The surface this binder covers has an exposed strand edge, a helix alongside it, and a neighboring patch where arginines sit among hydrophobic side chains. It belongs to the small subunit of acetolactate synthase from Acidobacteriota.

The target sequence is: MPHVLVVYTDDEPGVLTRVASLIRRRGFNIHSLTVGPTERAGLSRMTIVVDAEAPTVRQAVEHLRKLVNVLAVEQLGDRPMVVRDLVLVRVAATPEVRSEVLQLAQVFRANVVDIADDSLVIECTGSLAKIDALVDSMRPFGILELGRTGAVAMARGTRTPTPSRAPVPLRTGTGPEAMSV

We start from this 64-residue minibinder: RTVRVRIDDDDDGIFASAEAEIRPDGTPVASMHFDPPPDAPDAKEAQSEAQDAFLRMLEEAERQ

A model of the two together, with the target as the first chain:
């Protein structure tokens, strides 16, 4: 069963890597991870969807809370929440099948954002289940390219204040090696 | 720094999408998603490999 975590962190180098590394060492498969700024300067918010058993996830949450620069961890799991994801998918759509692909996109209320001789690019936003169903419905035609952001999630109901504490900044790691992928 | 990776296996149609940017002020903006077909027999192993690749890319990007 997938679990949804929200992690608030300071905007310091290395924090994203430390969070992802901890989850990886615990043996979780991360289904998706997103991170971006919040309404408060210097604070970032991560949404992490993991596939693991509930007791194991609870242990990971406790370890995440102990990391430097992690200000809060909220496990959304089975609580009422809003979840949104975005996909761009390029689907093989020769003239013979293009009408069928367009009809399927309309069922999902997706947008066709590019048309080429033998392909379409379809944009869709929505719940994880909606995006999964859209992608699965397009596989028989042939998926030529797929880009998906991963989930952003937020609890429904009364707002919980975003944390405001900022620990002492950490510098980038000690290794000098560059990466260009 | 912007780091992008696409991992797919044409035989079973497994896709992974990942993007990360660490701005000069330390602000991270990143997304990662692993999207296997529902019946892929090696999806867990592929997901683990994609996660390891993404983690290595993040570690390298943050060293700059």

The binder's third strand pairs with the backbone of target H31, L33 and V35. Its helix lies along target L16 through R24, and its second strand reaches target I143 and L146. Every structure here is computed, and every effect rests on how a model rates the predicted interface, with nothing measured.

Trial 1, S17->N + P36->L, is disfavored by the calculation. Binder S17, in the second strand, hydrogen-bonds to the backbone of target L146 and R148, while loop residue P36 only grazes target R139. The variant has no reliable placement. Asparagine may be too long for serine's bonds, or the loop may need proline's stiffness. We keep the starting design.

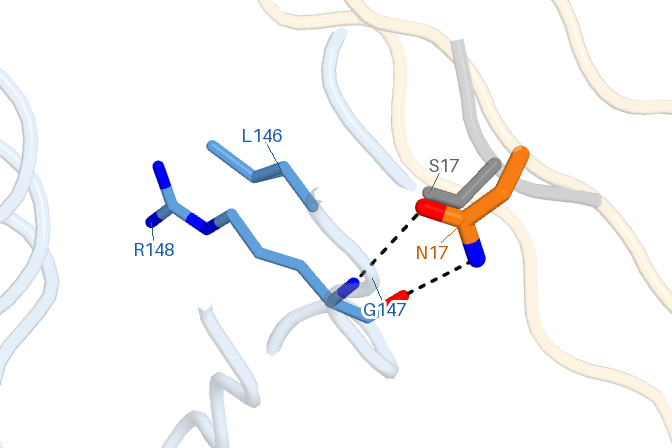
Binder S17->N beside target L146, G147 and R148, with the old side chain gray, the new one orange and the target's residues blue. Only one of the repeated predictions is pictured each time, with dashes for its possible hydrogen bonds; the text goes by what most predictions agree on, which may be fewer bonds.

Trial 2 makes S48->L + L55->I, and the calculation favors it. On the binder's helix, S48 hydrogen-bonds to target R24, whereas leucine rests against R24 and G27. Position 55 shifts from target S21 to A20 and R24. Arginine's stem offers a nonpolar surface, and covering it may outweigh contacts lost elsewhere, including those with target L146. We cannot divide the credit, and both edits enter the running best.

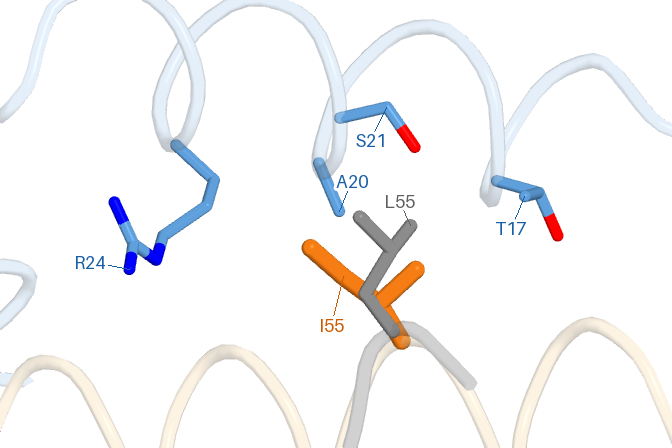
Binder L55->I with target T17, A20, S21 and R24.

In trial 3, H33->T is favored. This third-strand histidine touches target H31, S32 and R148, and threonine retains only R148. Elsewhere, binder F15 regains target L146 and binder A30 settles against target V35, although binder D35 and Q51 each give up a contact. Threonine suits strands, so it may help the paired edge sit better. It carries forward.

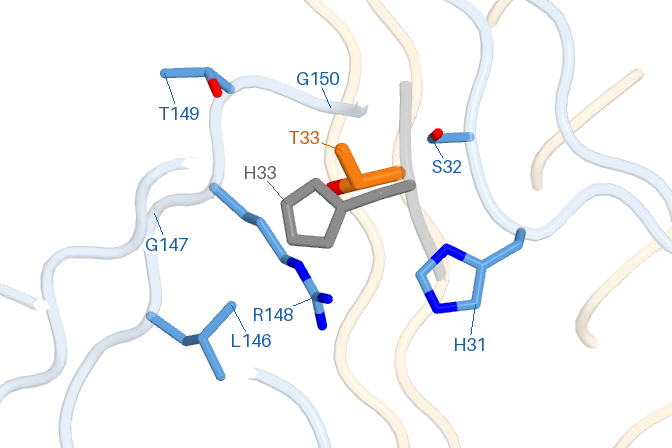
Binder H33->T near target H31, S32 and R148.

The calculation disfavors trial 4, Q51->V. From the binder's helix, glutamine touches target R24 and I30 and hydrogen-bonds to the backbone of target F28. Valine keeps only R24, and binder Q47 trades its bond to the backbone of target I30 for one to F28. A short, nonpolar side chain probably cannot replace glutamine's reach and amide, so Q51 stays.

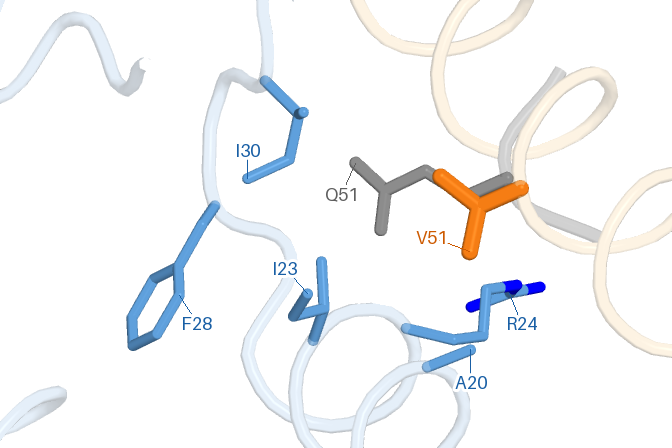
Binder Q51->V among target R24, F28 and I30.

Trial 5, T33->P, is strongly disfavored. Where threonine lay against target R148, we now have no dependable model of the complex. Proline lacks a backbone NH and restricts the chain, which plausibly distorts the strand that pairs with the target. We keep threonine.

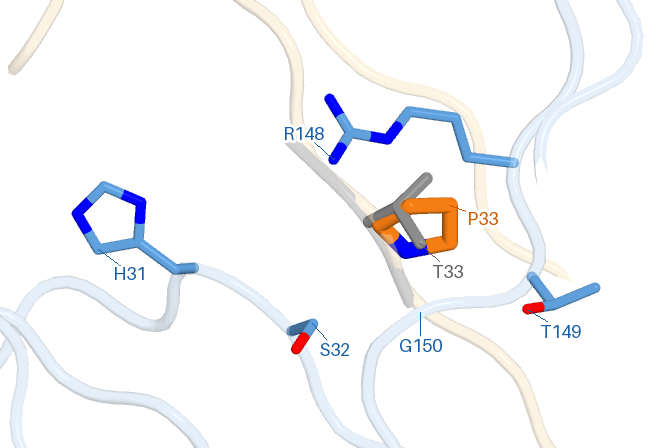
Binder T33->P near target H31, S32 and R148.

With T27->S + T33->D, trial 6 is also heavily disfavored. These third-strand threonines touch target P37 and R148 respectively, and without them the binder's position is uncertain. Aspartate might seem a natural partner for arginine, but both edits remove a branched, strand-friendly side chain. Either could be responsible, and neither is kept.

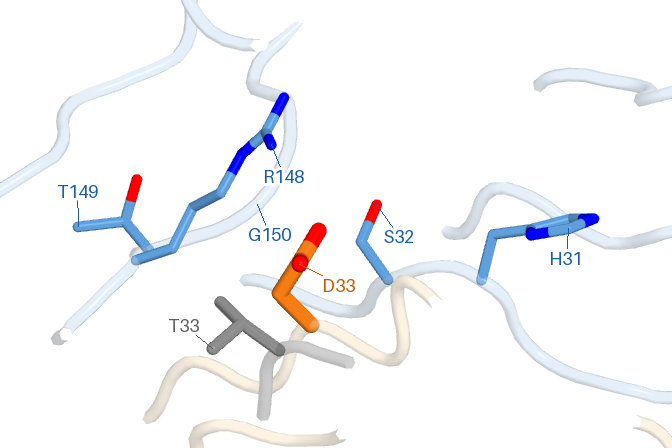
Binder T33->D with target S32, R148 and T149.

Trial 7 is D35->E, which the calculation disfavors by a wide margin. At the end of the binder's third strand, aspartate forms a salt bridge with target R148, close to the like charge of target D132. Glutamate preserves both relationships but loses a backbone hydrogen bond to target R139, and contacts with target V35 and N29 slip elsewhere. The extra methylene seems to disturb the fit even with the charge unchanged. D35 remains.

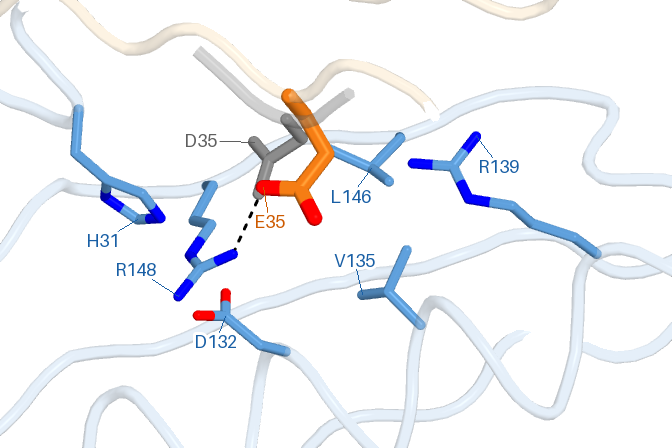
Binder D35->E among target D132, R139 and R148.

S31->D + D52->S, in trial 8, is strongly disfavored. Binder S31 sits on the paired strand against target T34, and helix residue D52 makes a salt bridge with target R24. The model cannot place the variant with confidence. Losing that bridge could explain it, as could putting a charge beside the strand pairing. We discard both edits.

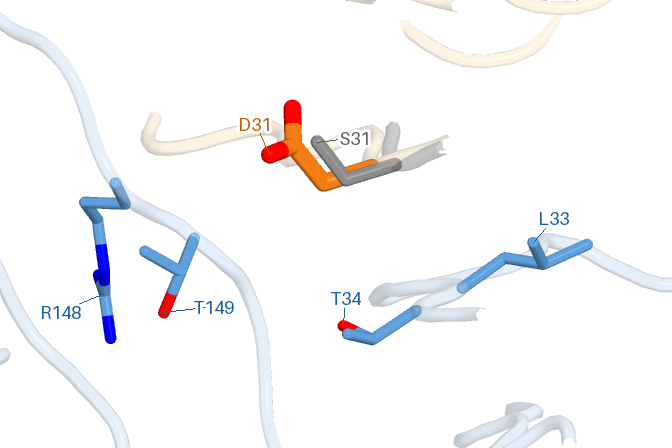
Binder S31->D beside target L33, T34 and R148.

The calculation sharply disfavors trial 9, F34->L. Both residues make the same backbone hydrogen bond from the third strand to target H31, and the only loss is between binder A30 and target V35. The contacts do not explain so large an effect, though the ring may support the binder's own fold. F34 stays.

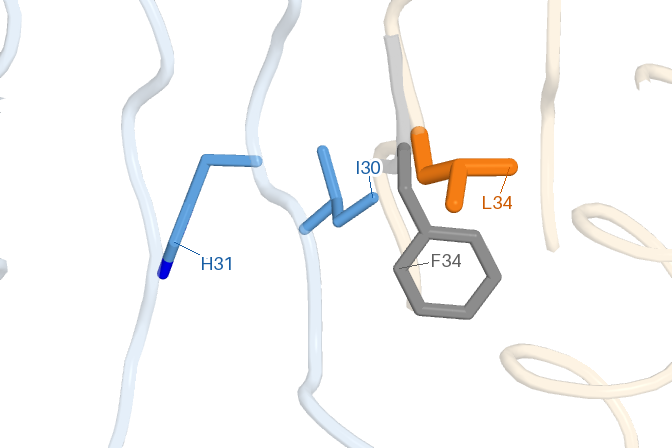
Binder F34->L next to target I30 and H31.

For trial 10, K44->Y, the calculation is essentially indifferent. This helix lysine hydrogen-bonds to target N29 and the backbone of target G27, and tyrosine keeps just the G27 bond. That suggests the bond to N29 is dispensable here. With nothing gained, the running best keeps lysine.

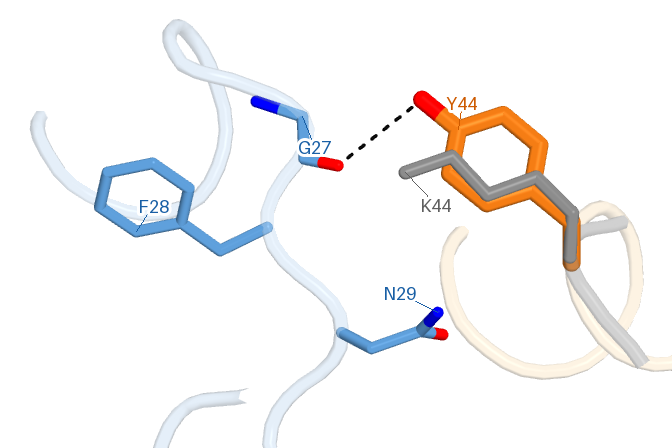
Binder K44->Y with target G27, F28 and N29.

Trial 11 combines F15->M + L58->R and is heavily disfavored. Binder F15, in the second strand, lies against target I143 and L146, while helix residue L58 meets target L16. No trustworthy arrangement emerges for the variant. One edit replaces a rigid ring with a flexible chain and the other brings charge to a hydrophobic contact, so either might be costly. Neither carries forward.

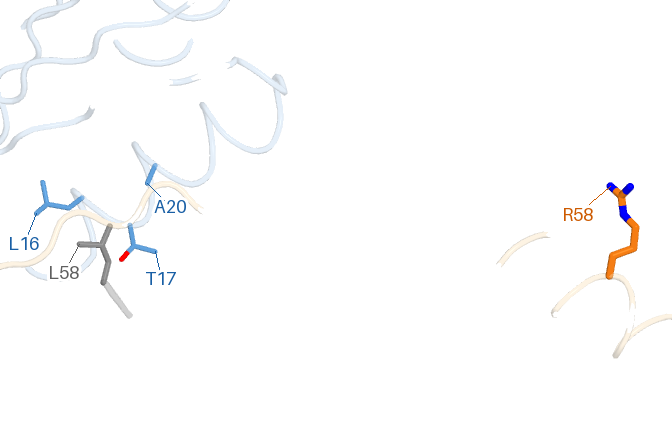
Binder L58->R near target L16, T17 and A20, with the variant laid onto the earlier design's pose.

In trial 12, the calculation strongly disfavors Q47->H. This helix glutamine touches target N29 and I30 and hydrogen-bonds to the I30 backbone. Histidine keeps only the N29 contact, and binder K44 and A30 lose contacts too. The ring probably cannot bring a polar atom to where the amide sits, so we set it aside.

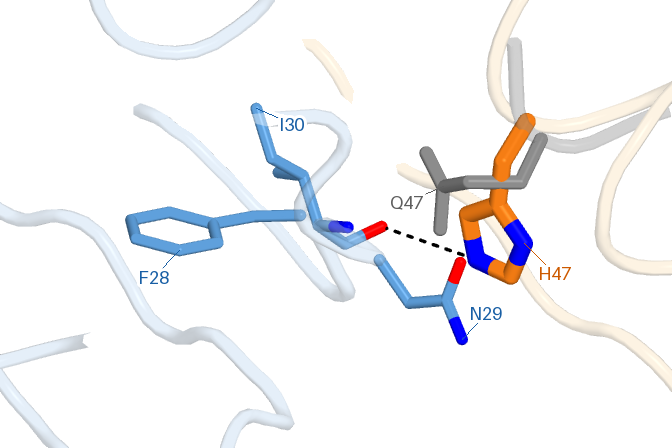
Binder Q47->H facing target F28, N29 and I30.

Trial 13, Q47->I, is disfavored by a large margin. The model no longer settles on a convincing complex. Isoleucine's side chain cannot make glutamine's hydrogen bond to target I30, which would likely leave that backbone without a partner. The running best is unchanged.

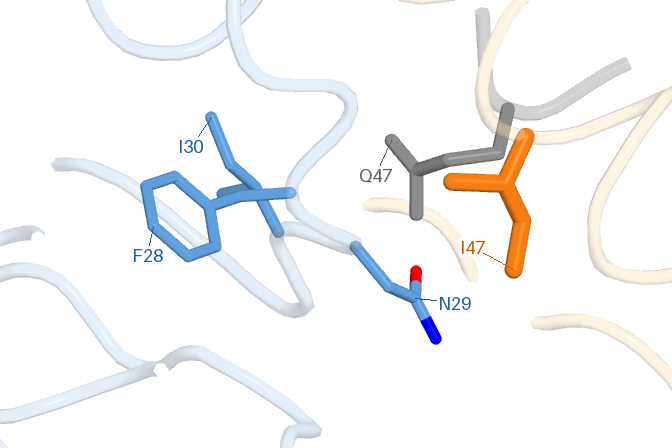
Binder Q47->I facing target F28, N29 and I30.

Trial 14, Q47->N, is favored by the calculation. Asparagine preserves glutamine's contacts, including the bond to the backbone of target I30, and adds a hydrogen bond to target N29. Binder K44 exchanges its earlier bonds for one from its backbone to N29, and the backbone of binder L48 now bonds to target R24. Alongside histidine and isoleucine, this suggests the site wants an amide, with the shorter one letting the helix sit more snugly. N47 joins the running best.

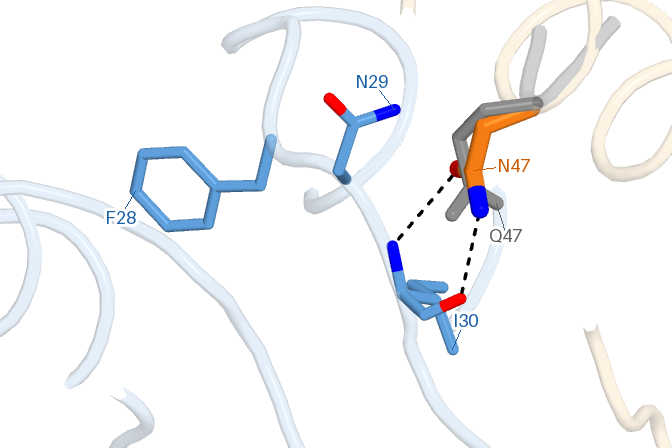
Binder Q47->N facing target F28, N29 and I30.

The calculation strongly disfavors F15->Q + Q51->L in trial 15. Glutamine at binder position 15 loses target I143 and only brushes L146. Leucine at 51 touches target I23 and R24 but gives up I30 and the bond to the F28 backbone. New contacts form along the third strand, while others there, and binder G13's bond to target R139, disappear. A polar group at a hydrophobic site and a nonpolar one at a hydrogen-bonding site could each hurt, and neither is kept.

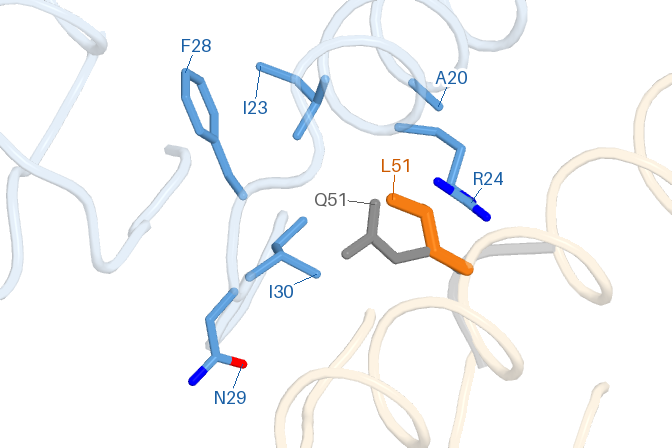
Binder Q51->L among target I23, R24, F28 and I30.

The overall best comes from trial 14. It carries H33->T + Q47->N + S48->L + L55->I and is strongly favored over the start, with a confidently predicted interface.

Its sequence is: RTVRVRIDDDDDGIFASAEAEIRPDGTPVASMTFDPPPDAPDAKEANLEAQDAFIRMLEEAERQ

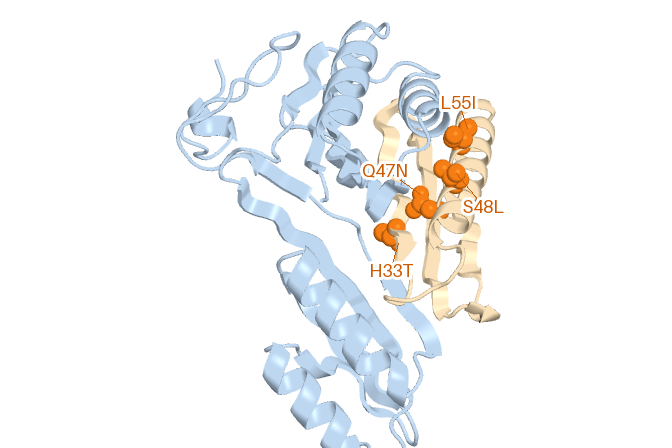
The whole final complex, with the target pale blue, the binder pale orange and the side chains that differ from the start as orange spheres.

So what does this target want? The predictions favor a strand paired with target H31, L33 and V35, with threonine at binder position 33, phenylalanine at 34 and aspartate at 35 facing target R148. On the binder's helix, they favor amides that reach the target's backbone: asparagine at 47 and glutamine at 51. Around target R24, they favor leucine at 48 and isoleucine at 55, taken together. Paired edits give more tentative support to the D52 salt bridge and to hydrophobic F15 and L58, while binder position 44 tolerates tyrosine. The predictions argue against proline in the paired strand, against replacing those amides with nonpolar side chains or histidine at 47, and against assuming that a similar side chain will fit at 34 or 35.